Side-chain swaps in a minibinder against a GRAM domain-containing protein

A loop phenylalanine that meets two binder helices marks the site on the target, a GRAM domain-containing protein from Bacillaceae. The structures and binding effects described here are all computed, and none has been tested by experiment.

Target sequence, possibly one domain of the protein: MGLKEQAMKEFQERISSTENIQGMTSAYYEMQNGMSGLVGTPNANPTPVKGILAYTEQQLLFYGEIFGKLPISLQIPFHQINKIKETKHVFALFKTFPAIVVFHQEQEIFTTRGNEEEFIRLQAFFEKIQLISTH

Starting minibinder, 88 residues: DDFEILLLIIYSLAVDLAFSFLDDDDADYLYDQFADLFKEEFEKGKEDDEKSIKEVKKSVLDTAEEYVKKSGNEDFYEFYDFLKKLLQ

A model of the two together, with the target as the first chain:
Amino acid sequence: MGLKEQAMKEFQERISSTENIQGMTSAYYEMQNGMSGLVGTPNANPTPVKGILAYTEQQLLFYGEIFGKLPISLQIPFHQINKIKETKHVFALFKTFPAIVVFHQEQEIFTTRGNEEEFIRLQAFFEKIQLISTH
Amino acid sequence: DDFEILLLIIYSLAVDLAFSFLDDDDADYLYDQFADLFKEEFEKGKEDDEKSIKEVKKSVLDTAEEYVKKSGNEDFYEFYDFLKKLLQ
Repeated sequence: MGLKEQAMKEFQERISSTENIQGMTSAYYEMQNGMSGLVGTPNANPTPVKGILAYTEQQLLFYGEIFGKLPISLQIPFHQINKIKETKHVFALFKTFPAIVVFHQEQEIFTTRGNEEEFIRLQAFFEKIQLISTH
Repeated sequence: DDFEILLLIIYSLAVDLAFSFLDDDDADYLYDQFADLFKEEFEKGKEDDEKSIKEVKKSVLDTAEEYVKKSGNEDFYEFYDFLKKLLQ
């Protein structure tokens, strides 16, 4: 089962029967928590998780697999999102590339690791969410 | 577990270097190659802490070297040389 098909399975198990997935895009989730806390600085070495973002009428969803093996999932209702912001992300040692940061109780960082076409899709994805969540 | 954490750090660094030195398509390809190697190492677990880490670093370098040889691209040699220095 491919990553997108597995992600859809996981999303459908989490959403309500009246809820619909309205958009999807690929992204890297820059996972900082467990690894950063054990090794030192949170911004020095996040774990890039290739995955799928989706949104519904009321929430943001992510499913990915850490290096294709260890599943990780996010589920963030729109009412918990304080802010969505585009920023430069200093991540590869000698290179920066753009990122989208979702602020809720924590900060979730999504990138396309320098792929411009994919980043345009990621921007459009979050623009839709901004329209839904603001009013 | 400490071994799994070190494994994640090593592969994350290797991926970061690939995205630093290579174009996004080549780096994305190497991400997938490193992910396959990660799965193998994760399934095995550790035999000996020091020996296992040395073997992981060698496996990452061998995978990168094999890719560099296939590509023939000069940019890939710079990536490989830096990865080698970083992993020691």

That phenylalanine, target F67, initially lies against L8, Y11 and V15 of binder helix 1 and Y31, A35 and F38 of helix 2. Helix 1 also reaches target R113 and the loop from F91 to K95, while helix 2 forms salt bridges with target K50 and K69. Each mutant is made from and compared with the parent sequence, meaning the best design up to that point.

D16F, in helix 1, is likely a wash by prediction, and the parent sequence stays. The aspartate forms a salt bridge with target R113 and rests against F91 and A92. Phenylalanine gives up the bridge but adds packing with target N45 and L93, which may offset the loss.

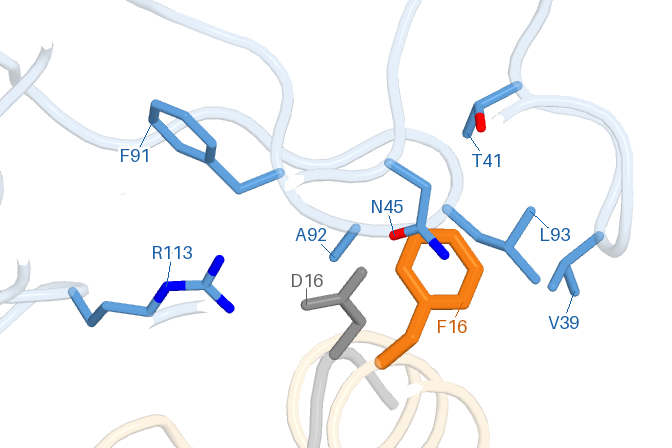
D16F near target N45, F91, A92, L93 and R113, with the old side chain gray, the new one orange and target residues blue. Here and below, any dashes link polar atoms that lie close in one sampled model; the discussion ignores those that don't recur across predictions.

E4L, S20D and D24P together strengthen predicted binding, and this mutant becomes the parent sequence. In helix 1, S20 only grazes the target loop, whereas D20 hydrogen-bonds to the backbone of target L93, F94 and K95. In helix 2, P24 loses the aspartate's hydrogen bond to target N115 but lies against G114 and N115. Binder L4 merely brushes target L70. A carboxylate suits a run of backbone amides, so D20 is a plausible contributor, although no swap is isolated.

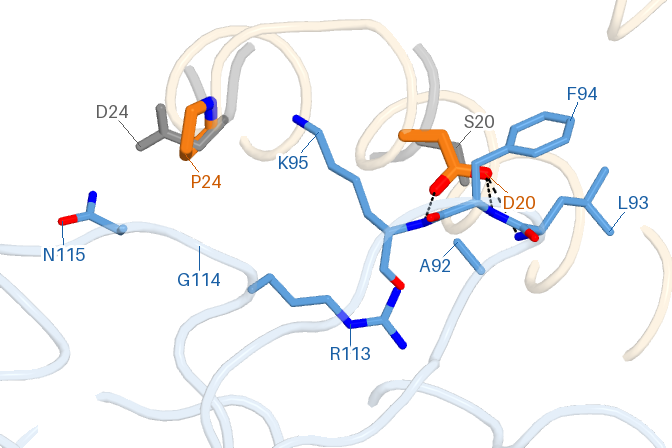
S20D and D24P beside target L93, F94, K95, G114 and N115.

With F19M, the modeled binder appears to hold the target less tightly, so F19 stays. This helix 1 ring sits against target Y28, F97 and R113. Methionine keeps the R113 contact and adds a backbone hydrogen bond to target K95, but loses the aromatic partners. A flexible chain probably fills this space less well than a broad ring.

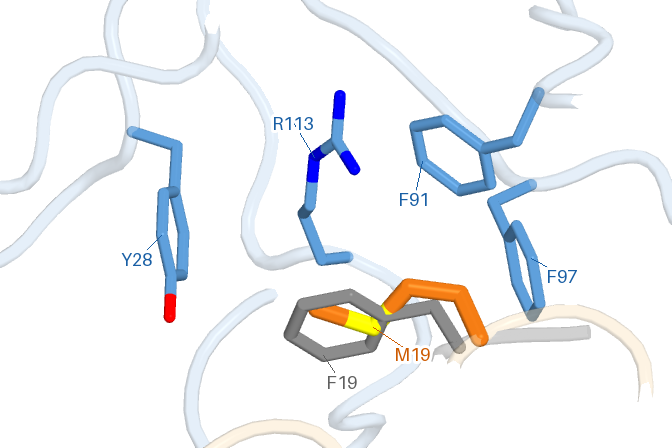
F19M among target Y28, F97 and R113.

E43L, in helix 2, is predicted to be a wash and is not kept. The glutamate forms a salt bridge with target K69, while leucine finds no lasting contact. The bridge therefore seems to contribute little, as is common when water competes for charged groups.

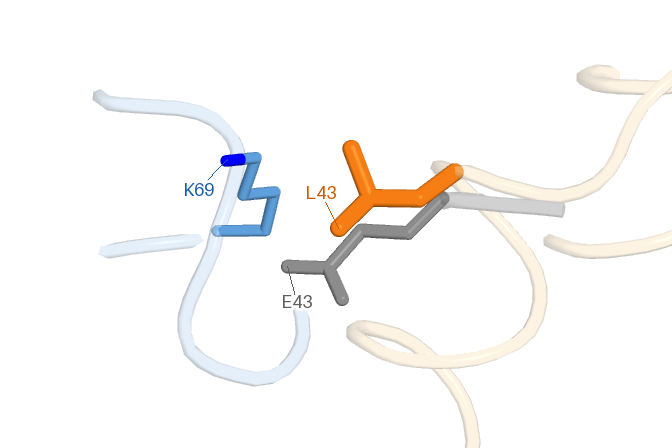
E43L beside target K69.

L17I leaves predicted binding essentially unchanged, and the parent sequence keeps leucine. Both side chains only skim target L93 from helix 1, so moving the branch point apparently matters little.

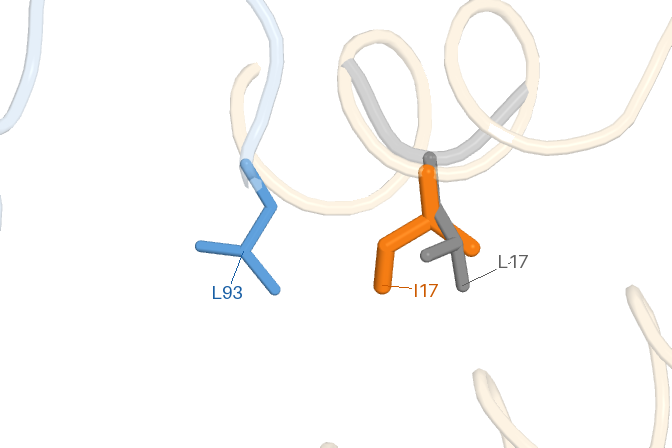
L17I next to target L93.

With A35T, the binder is predicted to bind more tightly, and the swap is carried forward. Alanine and threonine both contact target F67 from helix 2. Elsewhere, binder L7 gains contact with F67 as V15 and Y31 lose it, S12 hydrogen-bonds to target T47, and L17 settles against target L93. The larger side chain may shift how the helices sit, but its own contacts do not explain the gain.

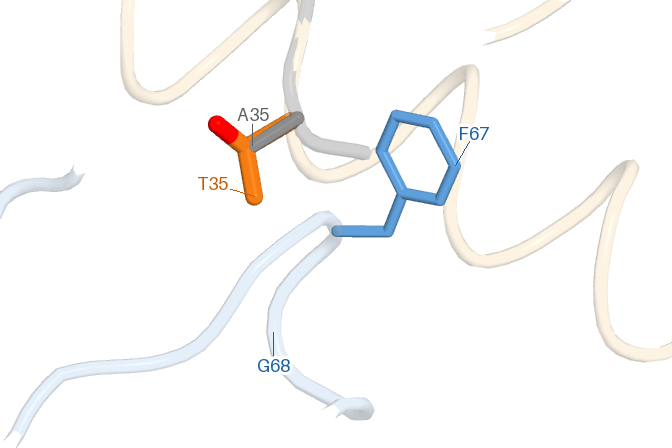
A35T beside target F67 and G68.

K39L, in helix 2, is a predicted setback and is dropped. Leucine preserves the lysine's contact with target K69 and adds one with F67. However, binder D20 loses its backbone hydrogen bond to target K95, and L17 and E43 lose packing with target L93 and K69, respectively. These losses may outweigh the added nonpolar contact.

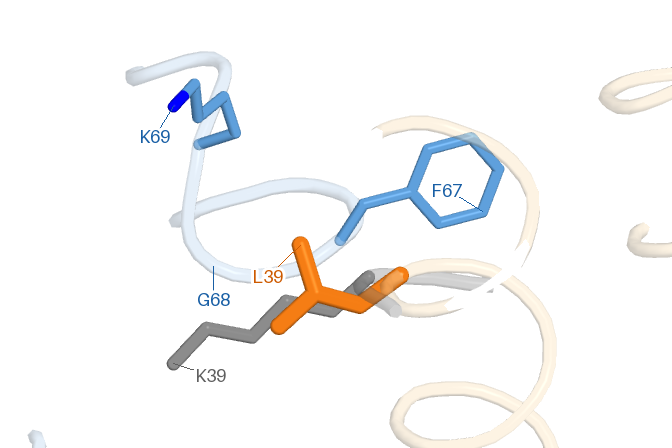
K39L near target F67, G68 and K69.

I5N leaves computed binding about where it was and is not adopted. Asparagine lies against target M35 as isoleucine does, which suggests that this early position in helix 1 does not require a hydrophobic side chain.

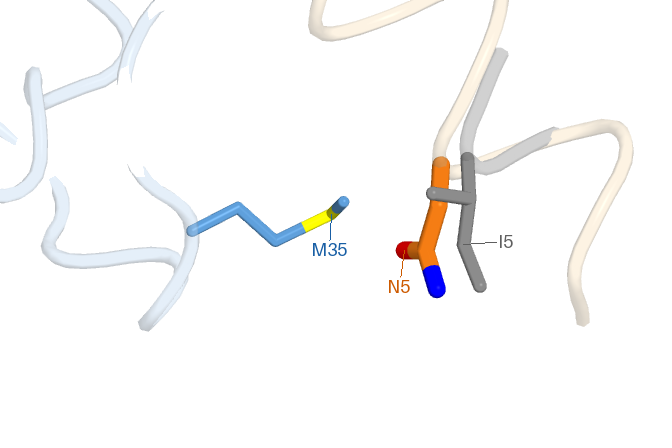
I5N next to target M35.

With V15I, F19H and D20P, all in helix 1, the binder is expected to bind far less tightly, and the parent sequence stands. In the parent, V15 touches target P48, F19 meets target Y28, F97 and R113, and D20 holds the target's loop backbone. The mutant cannot be placed reliably on the target, so its contacts are unknown. Proline removes the carboxylate and can distort a helix, and histidine is smaller and more polar than phenylalanine, but the loss cannot be assigned to one swap.

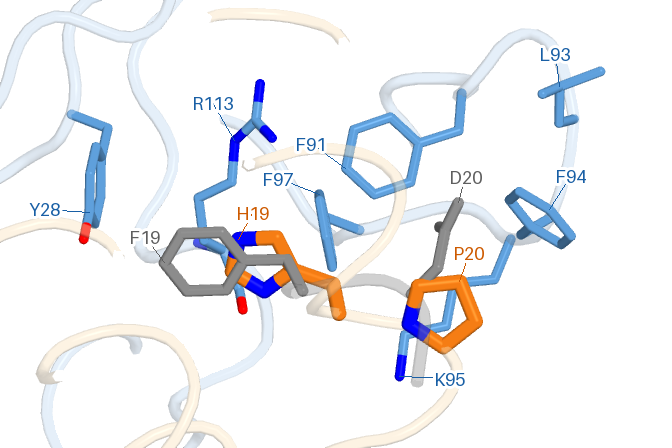
F19H and D20P with target Y28, L93, F94, K95, F97 and R113.

Y11N, L17V and F19W, also in helix 1, are together a wash in the predictions and are set aside. Binder N11 keeps the tyrosine's contact with target F67 but not T47, and V17 draws back from target L93. W19 retains the phenylalanine's partners and adds hydrogen bonds to target K95 and the R113 backbone. A larger ring seems to fit here, though gains and losses could be canceling.

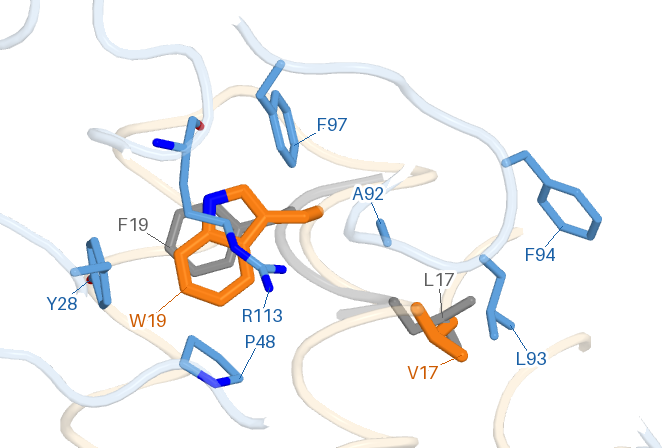
F19W and L17V near target Y28, L93, F97 and R113.

L17F weakens predicted binding, so leucine remains. Both residues rest against target L93, and the contacts offer no explanation. Since isoleucine is tolerated, as is valine in combination, the ring may simply be too bulky.

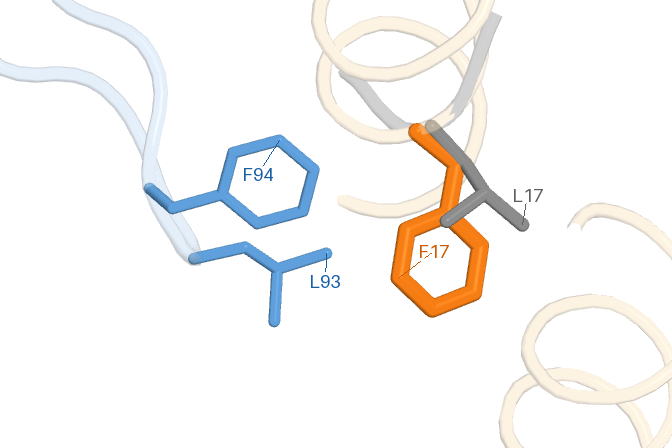
L17F beside target L93 and F94.

With D16E, P24Q and L86V, the modeled binder appears to bind much less tightly, and none is kept. E16 touches target N45 but loses the aspartate's salt bridge with R113 and its packing with A92. Q24 still meets target G114 and N115, while V86, in helix 4, gives up a faint contact with target L93. The longer acid may fit poorly, but D16F loses the same bridge without a net penalty, and the other swaps may share responsibility.

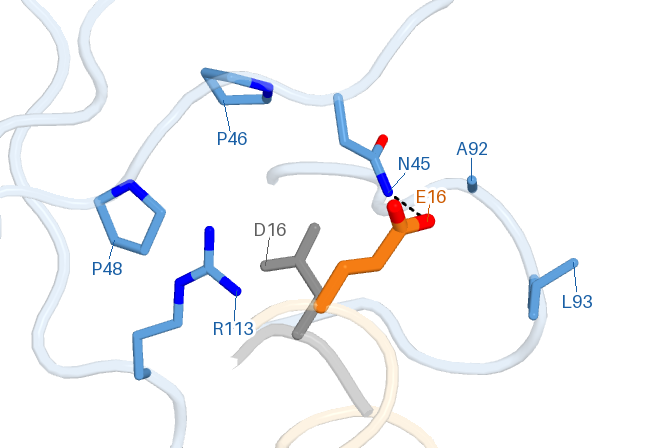
D16E near target N45, A92 and R113.

D16N is a predicted improvement and enters the parent sequence. Asparagine replaces the salt bridge to target R113 with a hydrogen bond, adds another to the backbone of target P46, and lies against L93 in place of A92. Binder L8 and S12 also gain packing with target M31 and T47, respectively. Unlike a carboxylate, an amide can both donate and accept hydrogen bonds, which probably suits a position between a backbone carbonyl and an arginine.

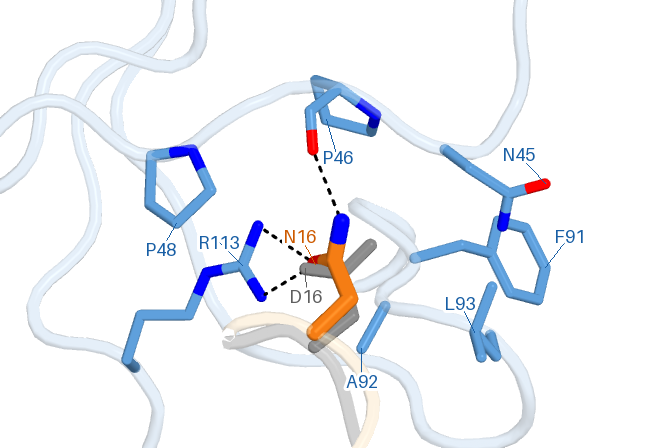
D16N among target P46, A92, L93 and R113.

P24I, Y31A and F38L, all in helix 2, greatly weaken predicted binding and are discarded. Y31 lies across target Y28, P48 and K50 and hydrogen-bonds to the backbone of P48 and K50, whereas alanine makes no stable contact. I24 keeps target G114 but loses N115, and L38 still meets target F67. Removing the tyrosine is the most plausible cause, though it is not tested alone.

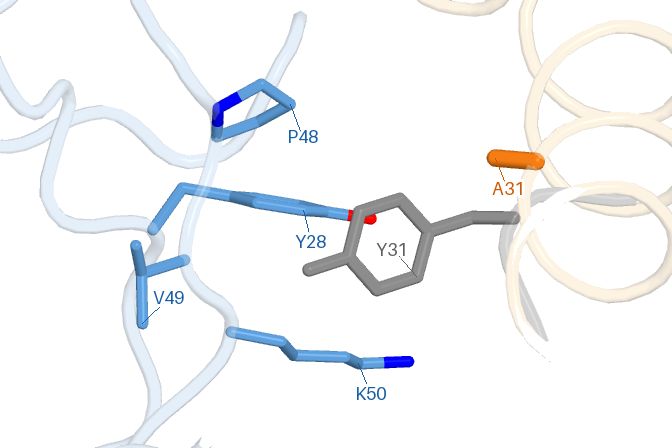
Y31A beside target Y28, P48, V49 and K50.

With L8A, D20E and P24L, the binder is computed to bind less tightly, and the parent sequence is retained. A8 has only glancing contacts where leucine rests on target M31 and F67, and L24 loses target N115. E20 still hydrogen-bonds to the backbone of target L93 through K95 but no longer lies against A92 or F94. Binder F19 also parts from target Y28. Looser packing at several places may account for the decline.

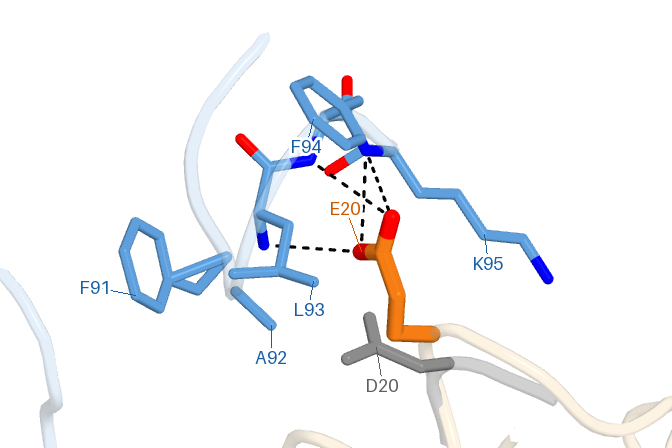
D20E along the target loop from F91 to K95.

F82Y is likely a wash by computation and is not carried forward. The phenylalanine in helix 4 touches target F94, while tyrosine has no persistent contact, suggesting that this interaction is dispensable.

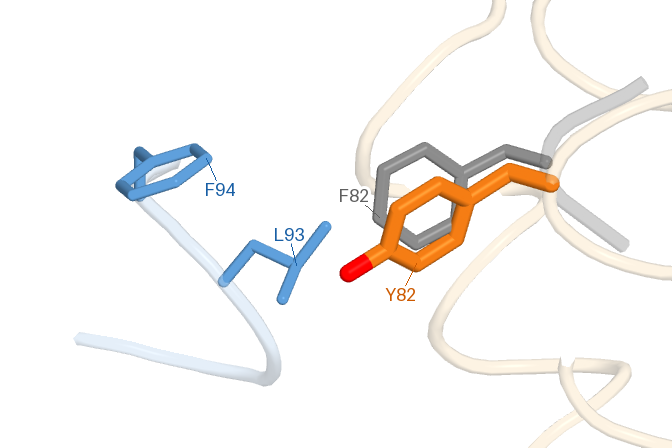
F82Y near target L93 and F94.

E43D leaves predicted binding about the same, so glutamate stays. The shorter acid keeps the salt bridge with target K69 but no longer packs against it. Together with E43L, this suggests that neither charge nor length matters much here.

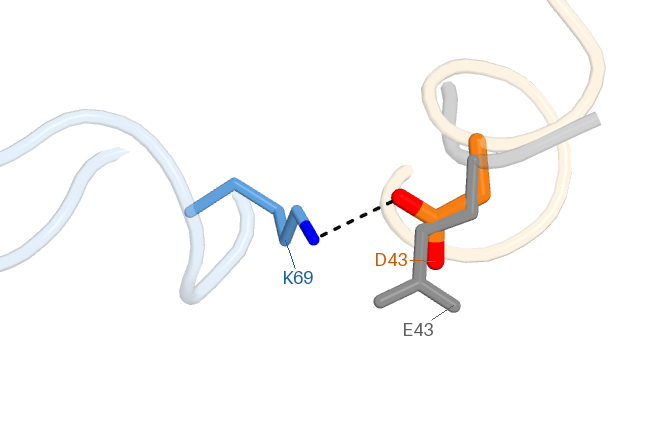
E43D beside target K69.

The best design overall is the D16N mutant, which also carries E4L, S20D, D24P and A35T. It is predicted to bind far better than the starting design, and its interface is modeled with confidence.

Final sequence: DDFLILLLIIYSLAVNLAFDFLDPDDADYLYDQFTDLFKEEFEKGKEDDEKSIKEVKKSVLDTAEEYVKKSGNEDFYEFYDFLKKLLQ

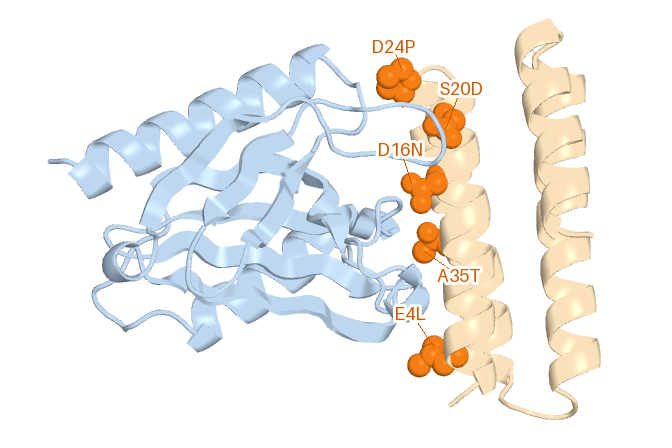
The final complex, with the target pale blue, the binder pale orange and the side chains that differ from the start as orange spheres.

The predictions favor a binder whose first two helices combine nonpolar packing with hydrogen bonds to the target's backbone. In helix 1, they favor a short amide at position 16, linking target P46 and R113, and a large aromatic ring at 19, against target Y28, F97 and R113. In helix 2, they prefer threonine to alanine at 35, next to target F67, which binder L7, L8, Y11, F38 and F42 also surround. With support only from combined swaps, they favor aspartate at 20 for the backbone of target L93 through K95, proline at 24 against target G114 and N115, and tyrosine at 31 for target P48 and K50. Binder D28 and D32 form salt bridges with target K50, but neither is varied.

Binder positions 5, 43 and 82 tolerate the swaps tried, and 17 accepts similar aliphatic side chains. The predictions argue against methionine at 19, phenylalanine at 17 and leucine at 39, so extra hydrophobic bulk is no general remedy. The largest predicted losses come from combinations that put histidine at 19 and proline at 20, lengthen the acid at 16, or remove the tyrosine at 31.